# A nanobody on the helical face of a HigA antidote protein

The surface this nanobody covers lies mostly near the N-terminus of its target, an addiction module antidote protein of the HigA family from Enterobacterales. A helix presents a mix of acidic and hydrophobic side chains, flanked by the N-terminal loop and by part of a later helix.

Target sequence: MTKHNPPHAGEIIADIMEDLDIGIRELARALAVAPSSASHMVAGLTSITPEMAIKLSAVLGSTPAMWLRIQAAYDLDRAEKAVDLSVLNSRYKPEPL

Starting nanobody (VHH, 125 residues): QVQLVESGGGSVQAGGSLRLSCAASGYISSLYRIGWFRQAPGKEREGVAALLIEVGYTYYADSVKGRFTVSLDNAKNTVYLQMNSLKPEDTALYYCAAVSGYGRGRFRAENMDYWGQGTQVTVSA

Numbering is sequential along each chain and follows no antibody scheme. All structures and binding changes here are computed predictions, not laboratory measurements. Each candidate is built on the best design so far and compared with it.

## CDR2 and CDR3 along the acidic helix

We begin with Tyr57 to Lys and Arg106 to Ile. The binder's Tyr57 rests on target Ile16, while Arg106 lies along target Glu18, hydrogen-bonds to its backbone and forms a salt bridge with Asp21. The prediction classes this pair as strongly affinity-reducing. No reliable pose emerges. Losing both an aromatic contact and a charge pair is a plausible cause, though their shares cannot be separated.

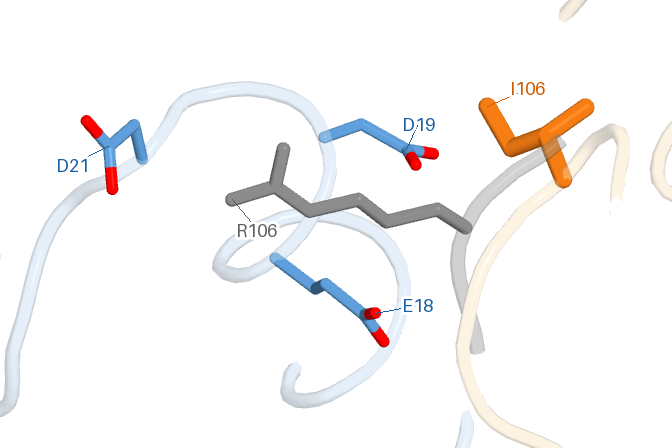
Arg106 to Ile near target Glu18, Asp19 and Asp21, with the old side chain gray, the new one orange and target residues blue, as in all close-ups. The close-ups each come from a single predicted structure, whose polar contacts are dashed; the discussion ignores those that don't recur across predictions.

The next candidate combines Leu52 to Lys with Tyr57 to Ala, at two residues that touch target Ile16. Given these replacements, the binder is predicted to bind worse. Its placement is uncertain, perhaps because neither a charged lysine nor a small alanine covers an isoleucine well.

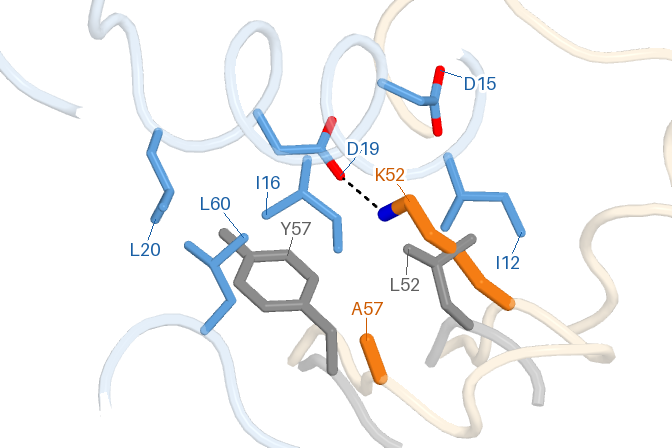
Leu52 to Lys and Tyr57 to Ala, near target Ile12, Asp15, Ile16 and Asp19.

Arg33 to Gly and Tyr57 to Arg alter the binder's salt bridge with target Asp19 and its contact with Ile16. Against the best design so far, they are predicted to leave a much poorer binder. With no dependable pose, we can only infer that an arginine in CDR2 does not substitute for the one removed from CDR1.

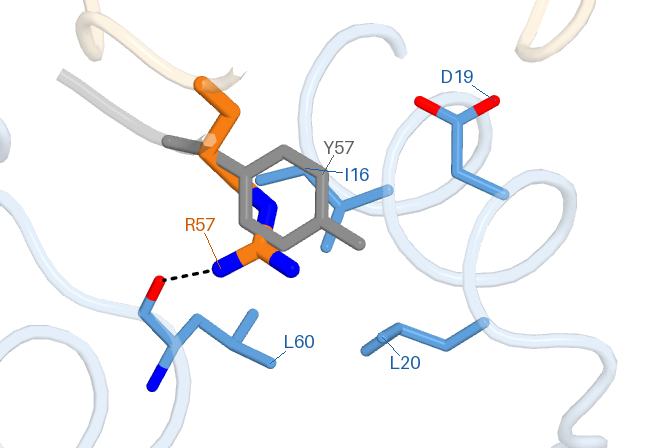
Tyr57 to Arg, near target Ile16, Asp19 and Leu20.

Arg106 to Tyr alone changes the residue that engages target Glu18 and Asp21. In the model, it seems to disfavor complex formation, and the binder's position is unresolved. Tyrosine cannot form a salt bridge, so this acidic stretch may prefer a positive partner.

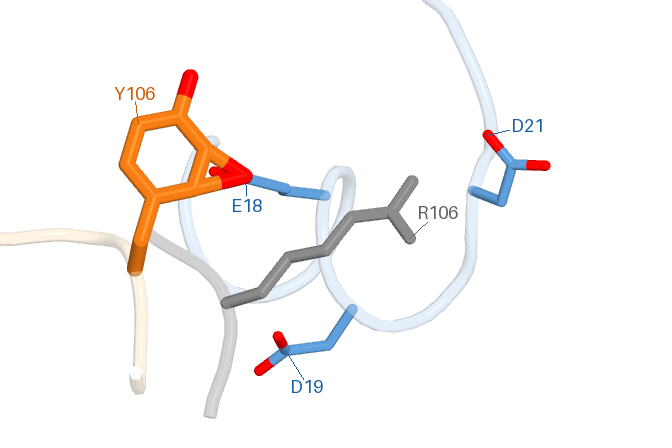
Arg106 to Tyr, near target Glu18, Asp19 and Asp21.

Tyr57 to His puts a smaller ring where the tyrosine meets target Ile16. In this variant, the modelled bond with the target is stronger. His57 still touches Ile16, adds Leu20 and Asp19, and hydrogen-bonds to Asp19. A compact polar ring probably suits this border between hydrophobic and acidic surface. The binder gives up Val55's backbone hydrogen bond to target Ser62 and Arg106's bridge to Asp21, but His57 is carried forward.

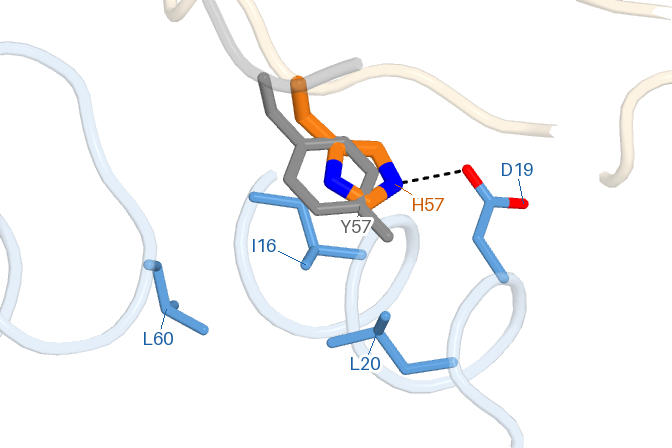
Tyr57 to His, near target Ile16, Asp19 and Leu20.

## CDR1 and the patch around target Ile12 and Trp67

Now take Tyr32 to His with Val55 to Leu. Tyr32 contacts target Ile12 and Asp15, hydrogen-bonding to the latter, and Val55 sits against target Ile12 and Trp67. The pair produces much looser predicted binding. His32 keeps only the hydrogen bond, while Leu55 also reaches target Ser62 and Ile70. The binder shifts, restoring Arg106's bridge to Asp21 but pulling His57 from Asp19 and Leu20. That displacement may outweigh the added contacts.

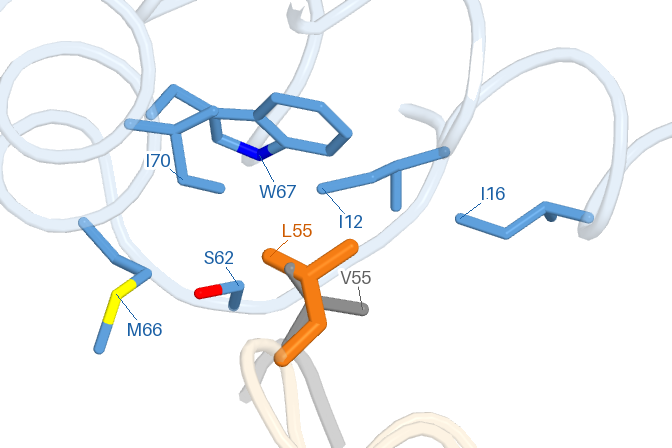
Val55 to Leu, near target Ile12, Ser62, Trp67 and Ile70.

Arg33 to Tyr and Val55 to Ser replace the binder's partners for target Asp19 and for Ile12 and Trp67. The computed verdict is a large loss of affinity, with no trustworthy pose. Tyrosine lacks the charge and serine offers little hydrophobic surface, so either could be responsible.

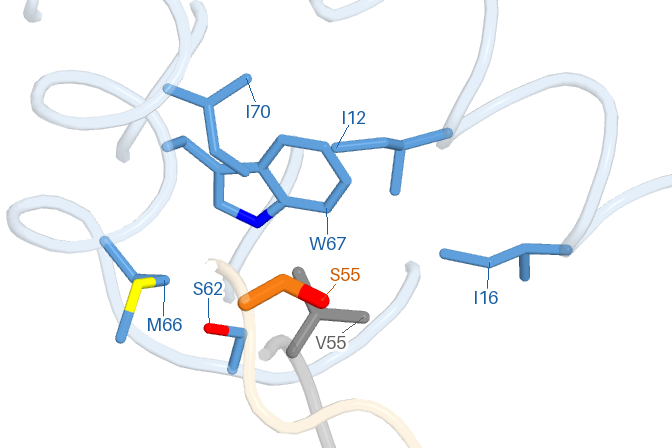
Val55 to Ser, near target Ile12, Ser62 and Trp67.

Arg33 to Leu and Val55 to Tyr act on the same salt bridge and hydrophobic contact. A binder given both is expected to bind far worse, and again it finds no settled position. The tyrosine may be too bulky, but the missing charge could suffice.

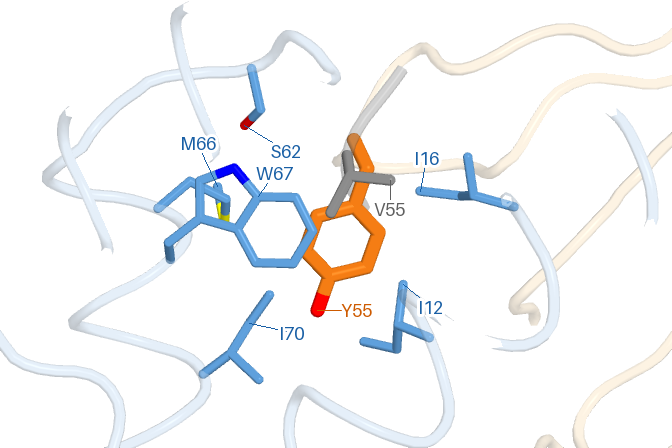
Val55 to Tyr laid onto the earlier design's pose, near target Ile12, Met66 and Trp67.

Next come Val55 to Ile, against target Ile12 and Trp67, and Arg106 to Ile, where the arginine now forms a salt bridge with target Glu18. Together they are predicted to make a poorer binder. Ile55 keeps both contacts and adds target Ile70, whereas Ile106 only grazes Glu18. The lost charge pair is the likelier cause, consistent with tyrosine at 106.

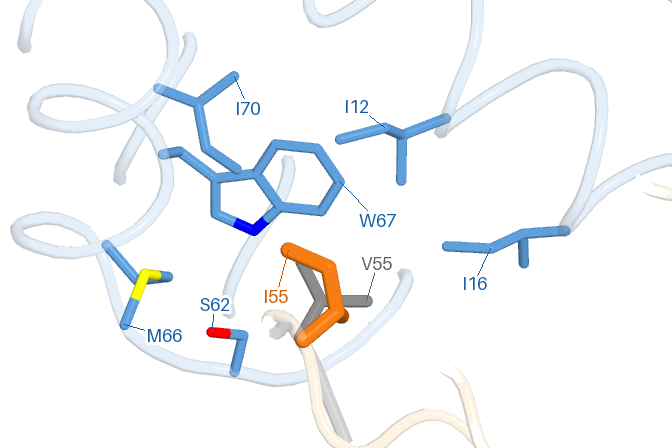
Val55 to Ile, near target Ile12, Trp67 and Ile70.

Tyr32 to Gly and Arg33 to Asn change neighboring CDR1 residues, one touching target Ile12 and Asp15, the other paired with Asp19. In the model, they strongly disfavor complex formation. No clear pose results, presumably because CDR1 loses both its ring and its charge.

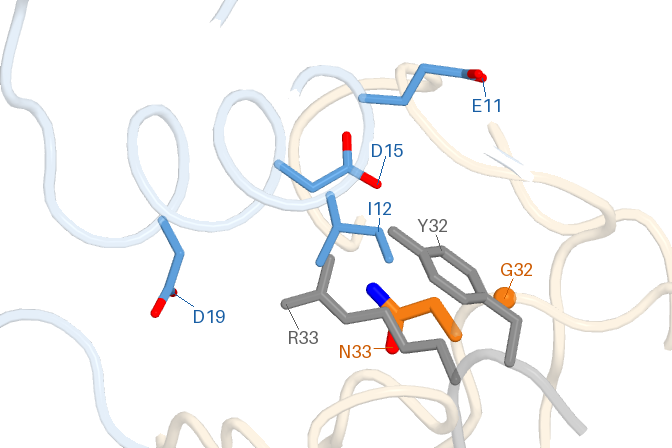
Tyr32 to Gly and Arg33 to Asn, near target Ile12, Asp15 and Asp19.

## The rim of the site and the surroundings of target Asp19

In Glu54 to Ile with Tyr102 to Asp, the outgoing glutamate touches target Ile70 and the tyrosine touches target Pro7. This variant's predicted bond with the target is stronger. Ile54 contacts both Met66 and Ile70, a sensible match of hydrophobic surfaces. Asp102 meets target His4, although it lies near the like charge of Glu11. Elsewhere, Leu52 moves from target Ile16 to Ile12, Val55 touches Ser62 and Arg104 touches Glu11. Ile54 is easier to rationalize, but neither replacement is tested alone. Both are kept.

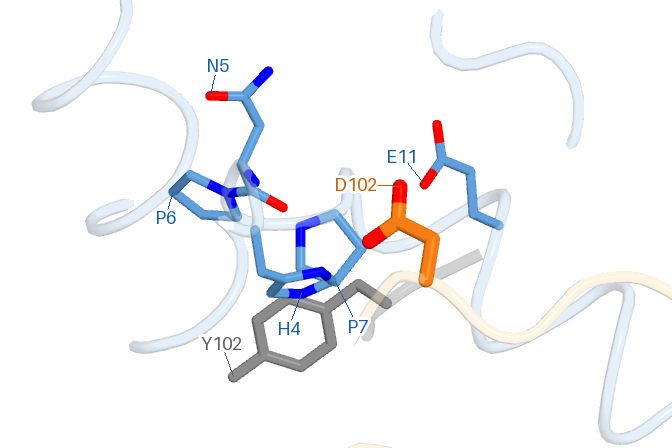
Tyr102 to Asp, near target His4, Pro7 and Glu11.

Arg33 to Glu reverses the charge facing target Asp19, and Asp102 to Asn neutralizes the residue beside target His4 and Glu11. Computed binding is much looser. Asn102 makes a backbone hydrogen bond with target Asn5, and Arg104 gains a bridge to Asp15. However, Glu33 holds no lasting contact, and His57 loses its packing against Asp19 and Leu20. Repulsion between Glu33 and Asp19 is a likely contributor.

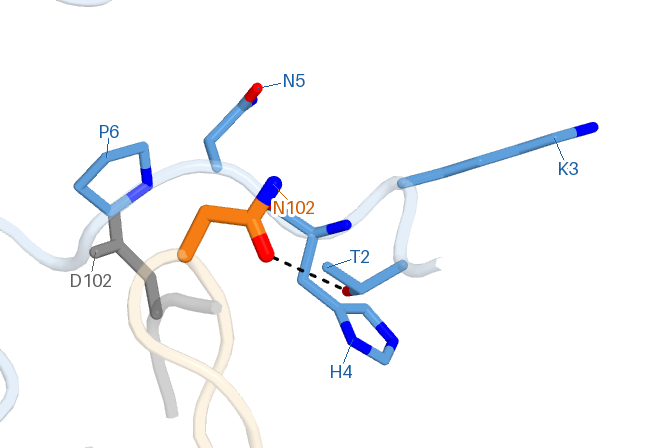
Asp102 to Asn, with the old binder laid onto the new pose, near target Lys3, His4 and Asn5.

Tyr59 to Arg replaces a ring lying against target Asp19. The prediction ranks it as strongly affinity-reducing. Arg59 keeps the contact and adds a salt bridge to Asp19, while Leu52 loses target Ile12. These contacts do not readily explain so large a drop. An extra salt bridge need not help.

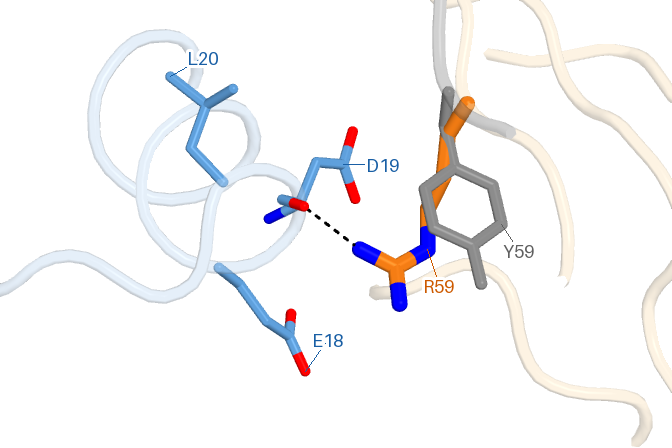
Tyr59 to Arg, near target Glu18, Asp19 and Leu20.

Consider Val55 to Lys, against target Ile12, Ser62 and Trp67, with Asp102 to Asn, beside target His4. With these, the binder is predicted to bind far worse. No pose is convincing. Burying a charge on a hydrophobic patch is the natural suspect, though Asn102 is not cleared.

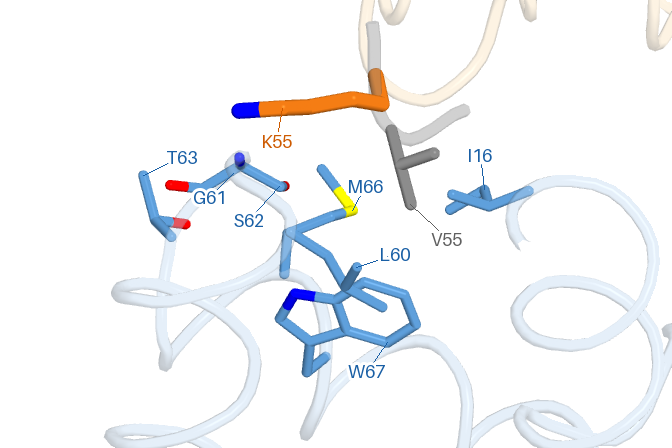
Val55 to Lys laid onto the earlier design's pose, near target Ile16, Ser62 and Trp67.

Arg33 to Ile replaces the salt-bridge partner of target Asp19, and Gly103 to His enlarges a residue that just brushes target Asp15. The predicted result is a much poorer binder. Neither new residue stays in contact, and the pose moves, costing His57 its packing on Asp19 and Gly105 its backbone hydrogen bond to Asp15. New contacts from Ile54 and Arg104 apparently do not compensate.

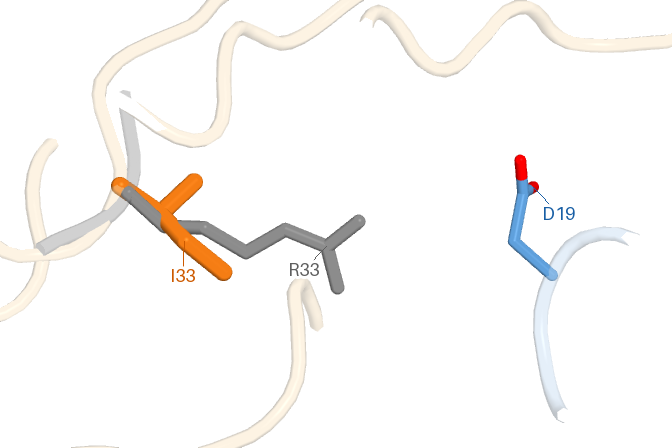
Arg33 to Ile, near target Asp19.

His57 to Tyr restores the original ring where histidine engages target Ile16, Asp19 and Leu20. It comes with Gly101 to Pro, at a position without regular target contact. As modelled, the pair seems to disfavor complex formation. Tyr57 touches only Ile16, and Pro101 makes no persistent contact. Losing the hydrogen bond to Asp19 probably matters, in agreement with the earlier single replacement.

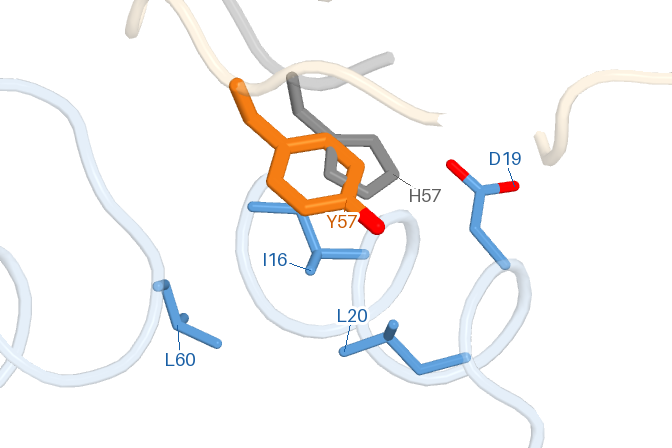
His57 to Tyr, near target Ile16, Asp19 and Leu20.

## CDR3, the target's N-terminal loop and the adjoining helix

Gly101 to Pro, again replacing a glycine that stands clear of the target, now accompanies Arg104 to Asn, where arginine forms a salt bridge with target Glu11. The modelled bond with the target is stronger in this variant. Pro101 lightly touches target Lys3, His4 and Asn5, and Asn104 contacts Met1. The backbones of Asp102 and Gly103 hydrogen-bond to Lys3, which Tyr32 also meets. Asp102 leaves His4, and Gly105 loses its bond to Asp15. Proline may stiffen CDR3 while the smaller asparagine lets it settle along the N-terminal loop, but credit belongs to the pair. Both are carried forward.

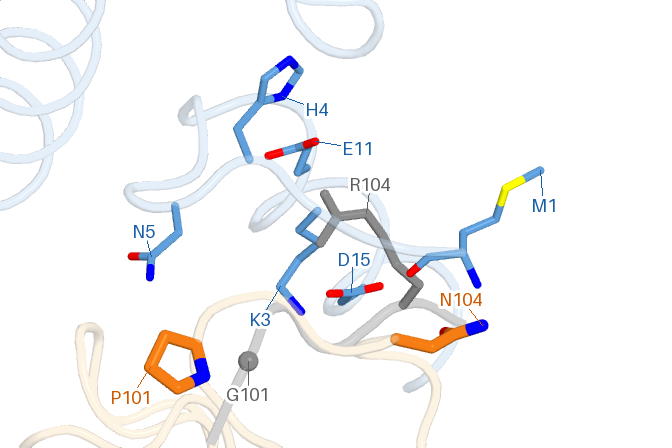
Arg104 to Asn and Gly101 to Pro, near target Met1, Lys3, His4 and Glu11.

Leu52 to Phe enlarges a residue touching target Ile12, and Arg108 to Lys alters one now salt-bridged to target Glu18. They produce far looser predicted binding. Phe52 contacts target Asp15 and Ile16 instead, and Lys108 does not hold the bridge despite its charge. His57 loses Asp19, and Asp102 loses its bond to Lys3. Both extra bulk and shorter reach may contribute.

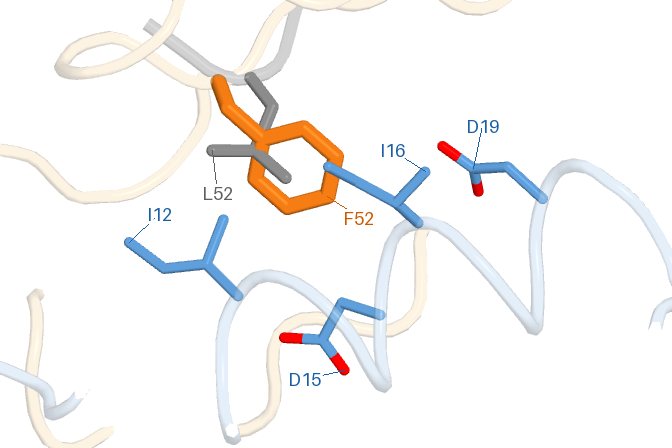
Leu52 to Phe, near target Ile12, Asp15 and Ile16.

Asp102 to Tyr and Gly103 to Tyr change the two residues whose backbones bond to target Lys3. The computed classification is affinity-reducing. Tyr102 only skims target Asn5, Tyr103 has no stable contact, and Tyr32 loses Lys3. Two large rings probably disturb the loop shape that permits backbone pairing.

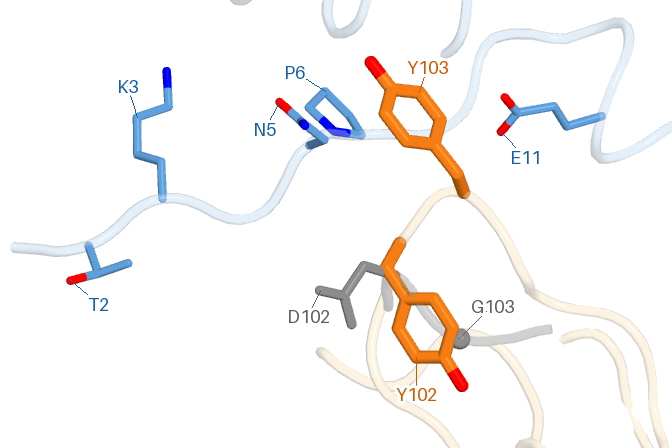
Asp102 to Tyr and Gly103 to Tyr, near target Lys3, Asn5 and Glu11.

## What this target wants from a binder

The best design overall carries Glu54 to Ile, Tyr57 to His, Gly101 to Pro, Tyr102 to Asp and Arg104 to Asn. It is predicted to bind far better than the starting nanobody, with moderate confidence in the modelled interface.

Final sequence: QVQLVESGGGSVQAGGSLRLSCAASGYISSLYRIGWFRQAPGKEREGVAALLIIVGHTYYADSVKGRFTVSLDNAKNTVYLQMNSLKPEDTALYYCAAVSPDGNGRFRAENMDYWGQGTQVTVSA

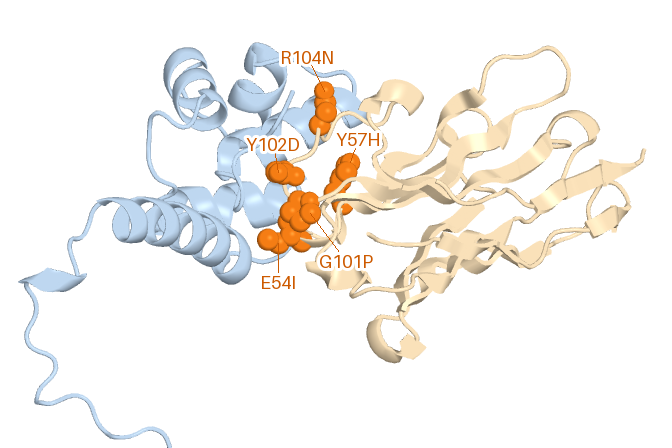
The whole final complex, with the target pale blue, the binder pale orange and side chains that differ from the start as orange spheres.

At target Asp19, the predictions favor a positive Arg33, a small hydrogen-bonding ring at 57 and tyrosine at 59. Every candidate lacking Arg33 is predicted to fare far worse, although each also carries a second replacement. Arg106 and Arg108 suit target Glu18, and Tyr32 spans target Lys3, Ile12 and Asp15.

For the patch of target Ile12, Met66, Trp67 and Ile70, the predictions favor the aliphatic Leu52, Ile54 and Val55. Along the target's N-terminal loop, they favor Pro101, Asp102, Gly103 and Asn104, a compact stretch that offers backbone hydrogen bonds to Lys3.

The same predictions, many from paired replacements, argue against removing the charge at 33 or 106, putting charged or aromatic residues at 52 or 55, and adding rings at 103. They also disfavor arginine at 59, even though it forms a salt bridge: an acidic target does not reward positive charge everywhere.